Shaping a minibinder against alkyl hydroperoxide reductase E

A tryptophan in a loop of bacterial alkyl hydroperoxide reductase E is the most distinctive residue of the site studied here. It has a phenylalanine beside it and a histidine close by, while other loops and helices complete the surface. The binder is an 81-residue protein that meets this target with its strands and loops. Every structure described here is computed, and so is every gain, loss or tie in affinity; nothing is measured.

Target sequence: MEATTMDRTATLKVGDTAPDFTLPDQSGNKVTLSSFRGKKNVVLVFHPLAFTSVCTVQMPGYSKEKQSFEGLDAQVLGLSVDSAPTHKAWAEHLGGIEYPLLADFWPHGEVAKKYGILRPEGYSERATFVIDKQGIIRHIEVHEIGKVPDRAKLIQILKTLR

Starting binder sequence: RNSPEYLTPLVLEGEDGKLKVRIYRVDAKKYGNDPEESFMDLEVLSERREGDTEYLYVRDKDDGKEYELKLTPYGARLTER

Here is the predicted structure of the unmutated complex.
């Protein structure tokens, strides 16, 4: 089983209000999850560590499909425990990333812990949360850490949201 | 000097209940860093906080060298003593 749709993590379940946060993107701009309420669905994409091989294949894919997400009123937000300068260097290395890469850096992994997906190794699971315009978690996937996720299910879930 | 180095500190709980830090040291020139080859393991000896900055006094378990690890919301810096 390479990906598991789940009704819960260690701390959250489908139907819960997604815990709020404010984190810097790769350019240093602060992004607050609750700022999207009433405006956009949100796809939170947690990944283990920047500059690693699986993450490097995975994360450009969401940029390549930007129009599909925008057409569904959805904002993709990437998250890892790396710093904003690390995310900036990584995005440049990848040829540009057209969505925010948020630094769950300090306090270390605080958001990943709230979402119940901080691993004992100190980095997050490879996990995806779909959050609707009311800030409610509608879908949770936890992926095998060594495998690049398939994004097709996210698109189908987003099509069911208003 | 030619290769910027970025630090991702991973704060872990040791078997004795004390904090330890594993630093993922990113070589920005490498495509697909291997975490197993990029880690530096540090024992936390003490800590102090000044505003939004935290300073950890740490020791490398392998060679006994001591460092100050400066942590802010914006990044980390490791300074050898």
């Amino acid at each position: 089983m390479e990906a598991t749709t789940m009704d819960r993590t260690a701390t959250l379940k489908v139907g819960d209000t997604a815990p709020d946060f404010t984190l810097p993107d790769q350019s240093g701009n602060k992004v607050t999850l609750s700022s999207f309420r009433g405006k956009k669905n949100v796809v939170l994409v947690f990944h283990p560590l920047a500059f690693t091989s699986v993450c490097t294949v995975q994360m450009p894919g969401y940029s390549k499909e930007k129009q599909s997400f925008e057409g569904l009123d959805a904002q993709v937000l990437g998250l890892s425990v790396d710093s904003a300068p690390t995310h900036k260097a990584w995005a440049e290395h990848l040829g540009g990333i057209e969505y925010p890469l948020l630094a769950d850096f300090w306090p270390h992994g605080e958001v990943a812990k709230k979402y119940g997906i901080l691993r004992p190794e100190g980095y997050s699971e490879r996990a995806t949360f779909v959050i609707d315009k009311q800030g409610i978690i509608r879908h949770i996937e936890v992926h095998e850490i060594g495998k690049v996720p398939d994004r097709a299910k996210l698109i189908q879930i987003l099509k069911t949201l208003r | 000097r030619n290769s910027p180095e970025y630090l991702t500190p991973l704060v872990l709980e040791g078997e004795d209940g004390k904090l330890k830090v594993r630093i993922y040291r990113v070589d920005a020139k490498k495509y697909g860093n291997d975490p197993e080859e990029s880690f530096m393991d540090l024992e936390v000896l003490s800590e102090r906080r000044e505003g939004d900055t935290e300073y950890l006094y740490v020791r490398d378990k392998d060679d006994g060298k001591e460092y100050e690890l400066k942590l802010t919301p914006y990044g980390a810096r490791l300074t050898e003593r």

At the start, the binder's first strand, from Tyr6 to Leu12, runs past the target's Pro85, Asp82, Phe105, His108 and Glu121. Its second strand meets the target's Leu49 and Phe51, and its Glu54 and Leu71 rest against the target's Trp106. Each step changes the binder and is compared with the running best, initially the starting design.

The first step puts alanine in place of Gly32 and valine in place of Thr72, and predicted affinity decreases. Loop position 32 only grazes the target's Phe51, and strand position 72 its Phe105 and Trp106, before and after. These faint contacts do not explain the loss.

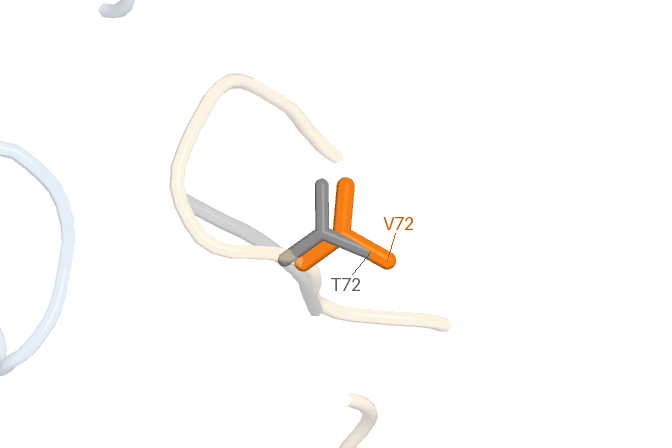
Valine replaces Thr72, with no target residue near enough to draw; close-ups show old side chains in gray, new ones in orange and target residues in blue. Each close-up shows one of several predicted models, with close polar atoms joined by dashes; some don't hold up in repeat predictions, and the text doesn't count them.

With histidine in place of Pro9, the design is much less likely to bind, by the model. The proline lies against the target's Phe105 and makes a backbone hydrogen bond to its His108. The variant cannot be placed on the target with confidence, so its contacts are unknown.

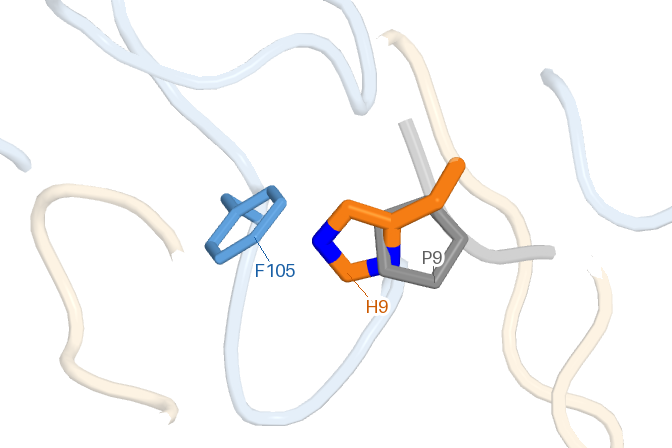
Histidine replaces Pro9, shown with the target's Phe105.

Arginine in place of Glu37, together with threonine in place of Glu54, is expected to enhance affinity. Neither residue at 37 holds a lasting contact. Thr54 keeps the packing against the target's Trp106 and adds a hydrogen bond to it, while the backbone bond to the target's His108 passes from Pro9 to Val11. A short, uncharged side chain may suit the indole ring better than glutamate, though the two changes are not separated. This pair becomes the running best.

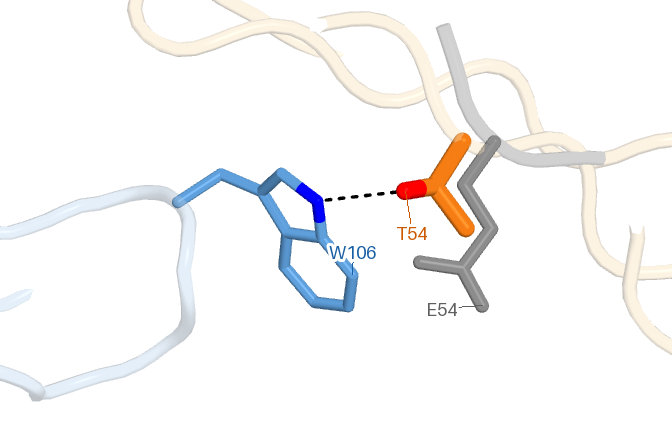
Threonine replaces Glu54, shown with the target's Trp106.

Histidine in place of Pro9 is tried on this new background, and predicted affinity is far lower. His9 contacts the target's Leu49 and Val81 instead of Phe105, and the binder's Thr8 loses its hydrogen bond to the target's Asp82. Both histidine results suggest that compact, rigid proline helps seat the first strand.

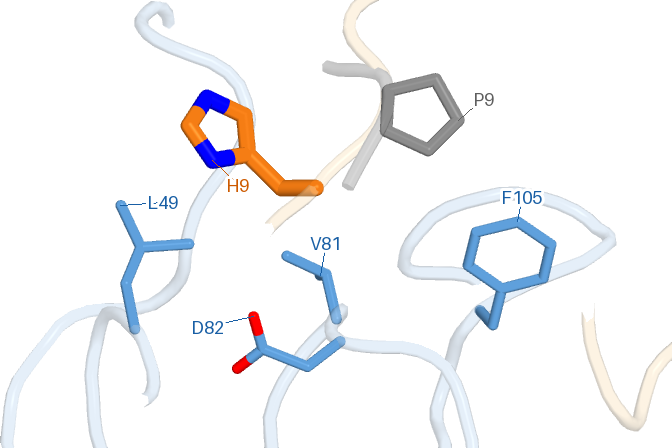
Histidine replaces Pro9, shown with the target's Leu49, Val81, Asp82 and Phe105.

Threonine in place of Val26, on the second strand, gives what is expected to be a weaker binder. Both residues touch the target's Phe51, but the binder's Tyr24 loses its hydrogen bond to the backbone of the target's Ala50. Threonine is close to valine in shape, so the likely cost is a hydroxyl where the aromatic ring prefers a methyl.

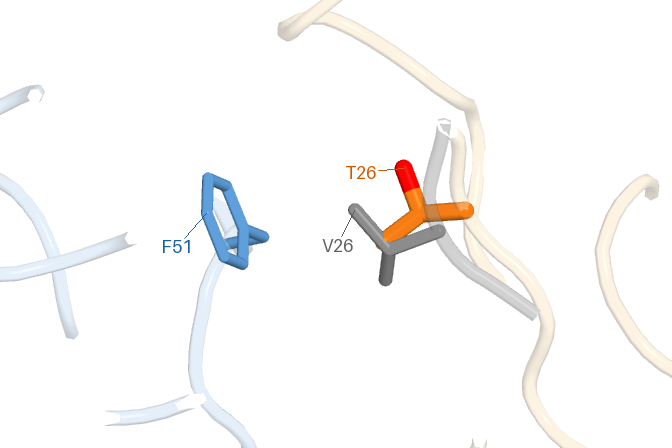
Threonine replaces Val26, shown with the target's Phe51.

The next step puts phenylalanine in place of Leu10 and lysine in place of Tyr24, and predicted affinity decreases sharply. Phe10 leaves the target's Gly122 for its Leu49, His108 and Tyr123. Lys24 still touches Leu49 but lacks the tyrosine's hydrogen bonds to the target backbone at Ala50 and Phe51. The binder's Val11 also loses its hold on His108. Either change could be responsible.

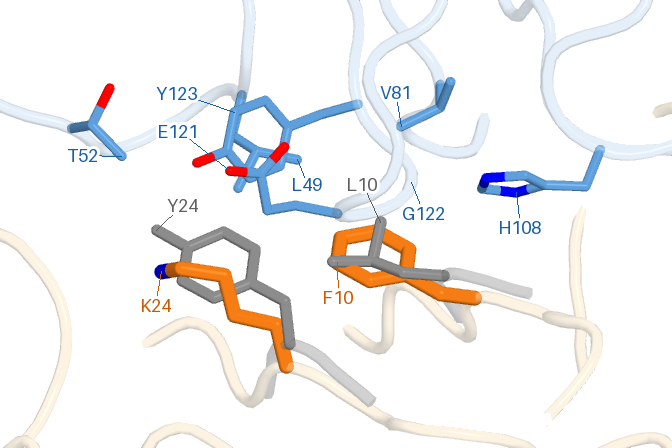
Phenylalanine replaces Leu10 and lysine replaces Tyr24, amid target residues including Leu49, His108, Gly122 and Tyr123.

Tyrosine in place of Thr8 is expected to reduce affinity greatly. The threonine fits against the target's Val81 and Asp82 and hydrogen bonds to the latter. The tyrosine instead lies against the target's Phe51 and Thr86, and contacts slip at the binder's Tyr6, Leu12 and Tyr24. Its ring is probably too large for the space that threonine fills.

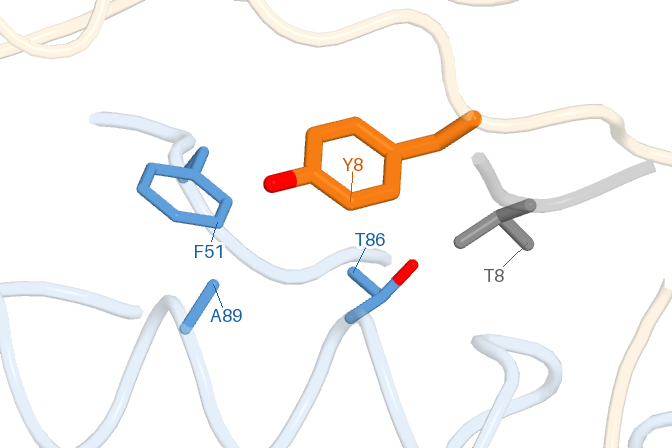
Tyrosine replaces Thr8 near the target's Phe51, Thr86 and Ala89, with the old binder laid onto the new pose.

With valine in place of Leu10 and threonine in place of Val11, predicted affinity is about the same. Val10 keeps contact with the target's Gly122 and adds His108. Thr11 retains the backbone bond to His108 and trades packing on that residue for another hydrogen bond. These modest changes seem tolerated together, but the running best stays.

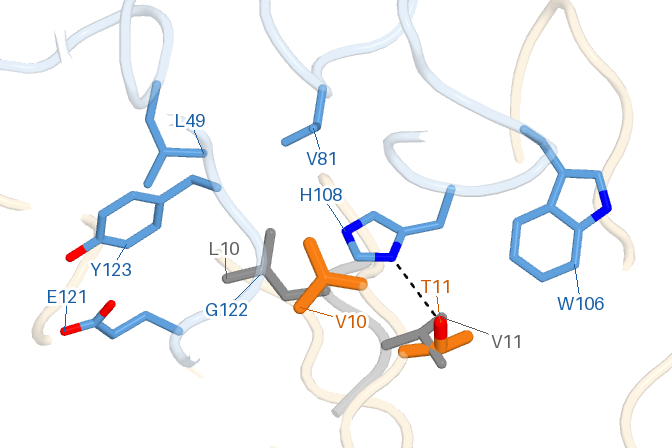
Valine replaces Leu10 and threonine replaces Val11, amid target residues including Trp106, His108 and Gly122.

Phenylalanine in place of Pro73 leaves the design about as likely to bind, by the model. The loop proline only brushes the target, whereas the new ring reaches its Thr22, Leu23, Pro24 and Lys30. Meanwhile the binder's Tyr6 loses the target's Thr86. Extra contact at the rim brings no net gain, and the change is set aside.

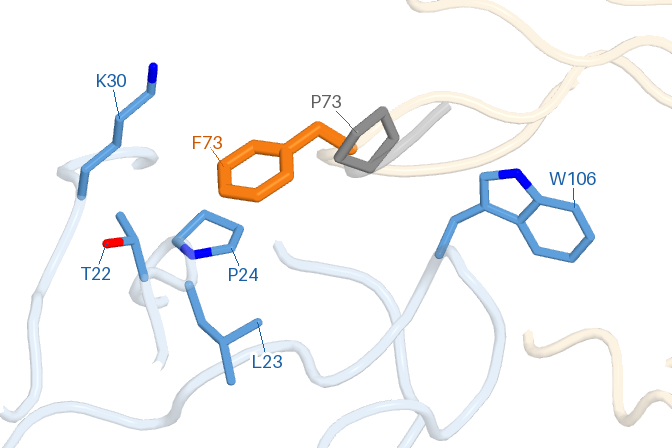
Phenylalanine replaces Pro73, shown with the target's Thr22, Leu23, Pro24, Lys30 and Trp106.

When phenylalanine in place of Leu10 is paired with alanine in place of Pro73, predicted affinity is lower. Ala73 remains as peripheral as the proline. Phe10 spreads across the target's Leu49, His108 and Glu121 to Tyr123, while the binder's Val11 stops packing against His108. Both designs with Phe10 lose that contact, which suggests crowding, though neither tests the change alone.

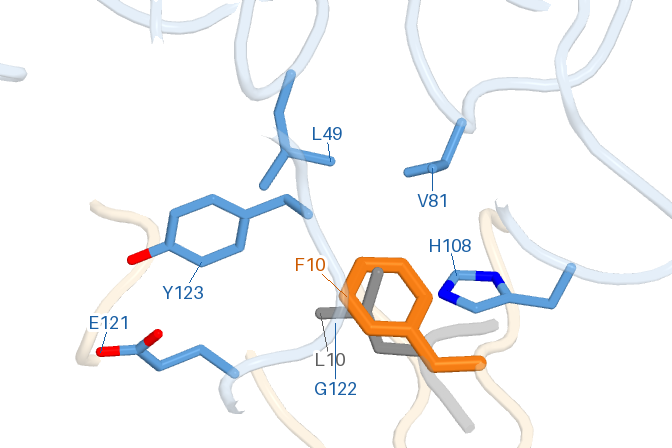
Phenylalanine replaces Leu10, amid target residues including Leu49, His108, Glu121 and Tyr123.

Tyrosines in place of both Arg37 and Thr54 leave predicted affinity essentially unchanged. Tyr37 gains a contact with the target's Thr52, and Tyr54 lies against the target's Trp106 without the threonine's hydrogen bond. That bond may be dispensable, or the new packing may compensate. The pair is not kept.

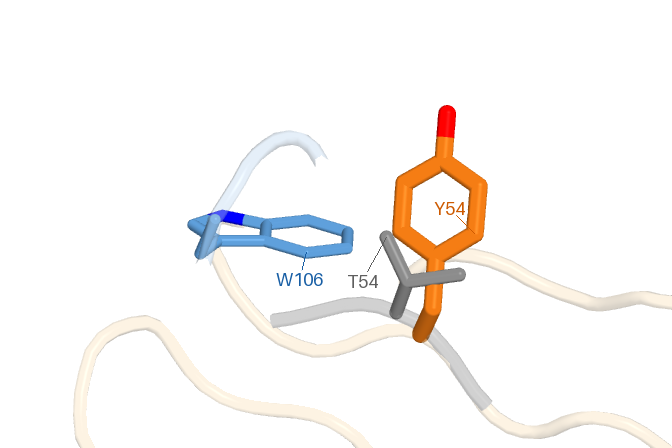
Tyrosine replaces Thr54, shown with the target's Trp106.

Glutamate in place of Leu10, along with glutamate in place of Asp52, is expected to make a much weaker binder. Position 52 skims the target's Trp106 either way. Glu10 gives up the leucine's contact with the target's Gly122 and finds no stable partner. The binder shifts, and its Thr8 parts from the target's Asp82. A negative charge near the target's Glu121, in a partly nonpolar patch, is a plausible cause.

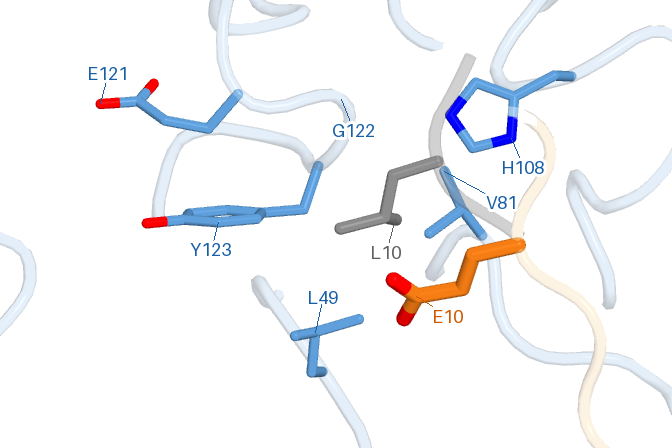
Glutamate replaces Leu10, amid target residues including Leu49, Glu121 and Gly122.

Serine in place of Thr54 makes little difference to predicted affinity. It preserves both the packing and the hydrogen bond with the target's Trp106, although the binder's Val11 loses its backbone bond to the target's His108. Threonine's methyl group appears to matter little, and the running best keeps Thr54.

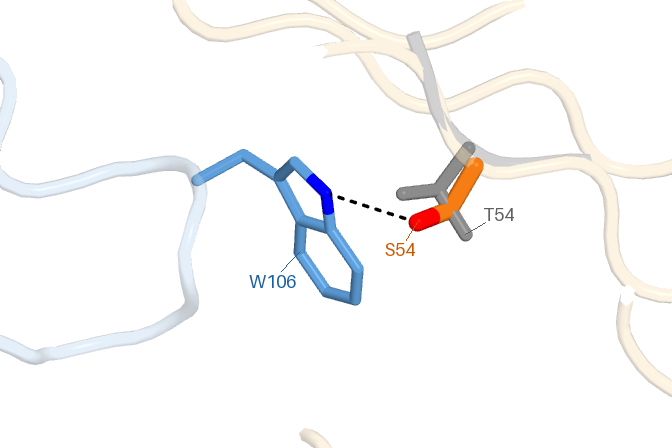
Serine replaces Thr54, shown with the target's Trp106.

With valine in place of Ala28, predicted affinity increases. In the running best, this second-strand alanine has no consistent target contact, but valine reaches the target's Phe51. The binder's Pro35 now also meets that ring and the target's His93, and Arg37 hydrogen bonds to the Phe51 backbone. The added nonpolar bulk probably completes a cradle around the ring. Val28 is carried forward.

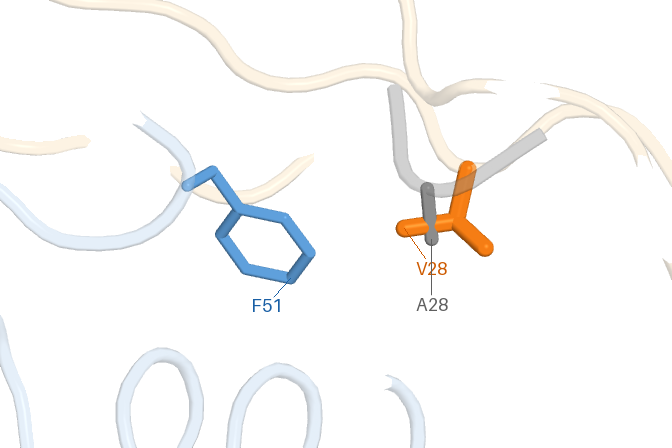
Valine replaces Ala28, shown with the target's Phe51.

Alanine in place of Pro4 and isoleucine in place of Leu71 yield what is expected to be a stronger binder. Position 4 has no regular contact with the target in either form. On the fifth strand, Ile71 touches the target's Phe105 as well as Trp106, where leucine reaches only the latter. Its different branching may fit the two rings better, although a contribution from Ala4 cannot be excluded. Both changes join the running best.

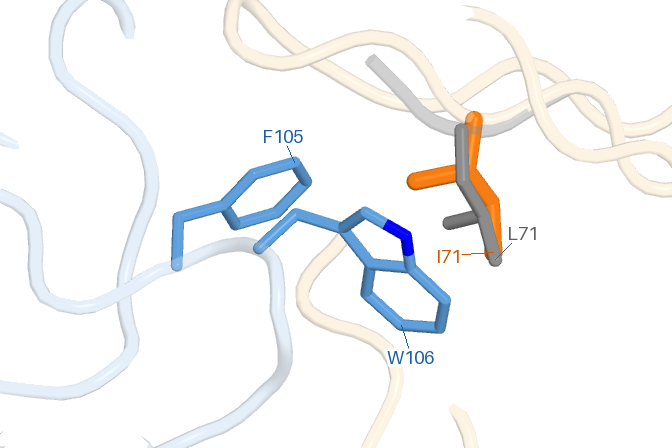
Isoleucine replaces Leu71, shown with the target's Phe105 and Trp106.

Phenylalanine in place of Ile71, combined with tyrosine in place of Thr72, makes the design far less likely to bind, by the model. Phe71 still touches the target's Phe105 and Trp106, and Tyr72 stays marginal. However, the binder's Thr54 loses its hydrogen bond to Trp106, and Val11 loses both its contact there and its backbone bond to the target's His108. The added bulk may displace these neighbors.

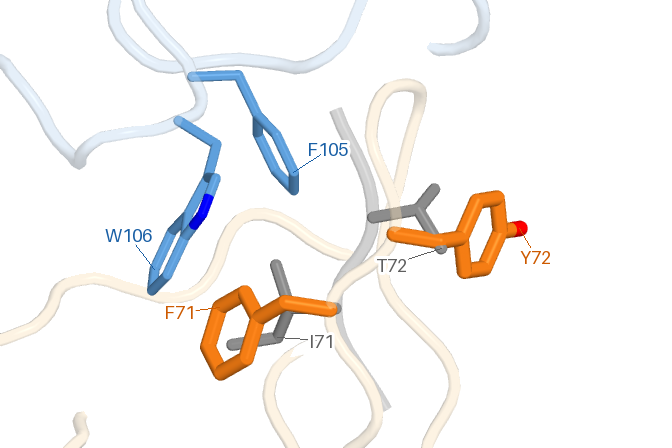
Phenylalanine replaces Ile71 and tyrosine replaces Thr72, shown with the target's Phe105 and Trp106.

For glycine in place of Leu7 and tyrosine in place of Leu12, predicted affinity is much lower. Position 7 has only glancing contacts before and after. Tyr12 keeps the leucine's contact with the target's Glu121, adds His108 and Gly122, and hydrogen bonds to the Pro120 backbone. Yet the binder's Tyr6 loses the target's Pro85 and Thr86. Flexible glycine may loosen the strand, or tyrosine may pull it out of position.

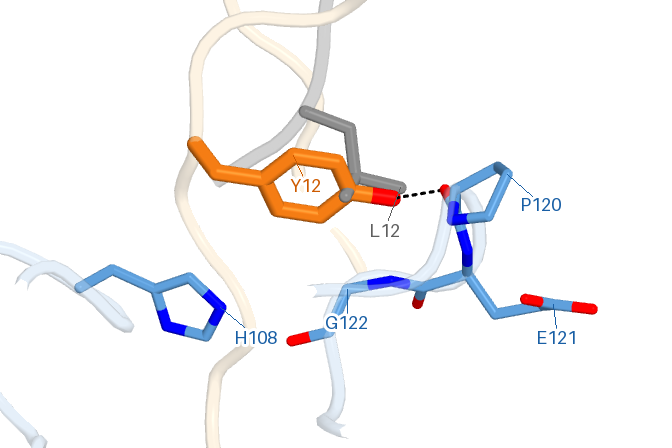
Tyrosine replaces Leu12 near the target's His108, Pro120, Glu121 and Gly122, with the old binder laid onto the new pose.

The best design overall carries Ala4, Val28, Arg37, Thr54 and Ile71. It is expected to be a much stronger binder than the start, and its interface is modelled with confidence.

Final binder sequence: RNSAEYLTPLVLEGEDGKLKVRIYRVDVKKYGNDPERSFMDLEVLSERREGDTTYLYVRDKDDGKEYELKITPYGARLTER

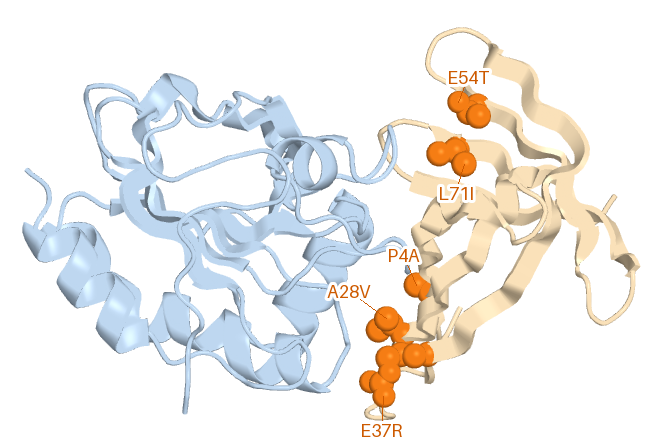
The final complex, with the target in pale blue, the binder in pale orange and side chains that differ from the start as orange spheres.

Against this target, the predictions favor close, mostly nonpolar packing around its aromatic rings. The target's Phe51 is best served by valines at binder positions 26 and 28, with Pro35 alongside. Its Phe105 and Trp106 suit proline at 9 and a branched aliphatic residue at 71, while uncharged residues of several sizes appear acceptable at 54.

The favored designs also keep a small hydroxyl-bearing residue at 8 for the target's Asp82, an aliphatic residue at 10, and Val11 against the target's His108. They retain Tyr6 on the target's helix at Pro85, and Tyr24 bonded to the target backbone at Ala50. The predictions argue against tyrosine at 8, histidine at 9 and a polar group at 26. Less directly, since the evidence comes from paired changes, they discourage a ring or negative charge at 10, lysine at 24, glycine at 7 with tyrosine at 12, and aromatic bulk at 71 and 72. They favor filling small gaps while leaving the first strand seated over adding large side chains that simply touch more of the target.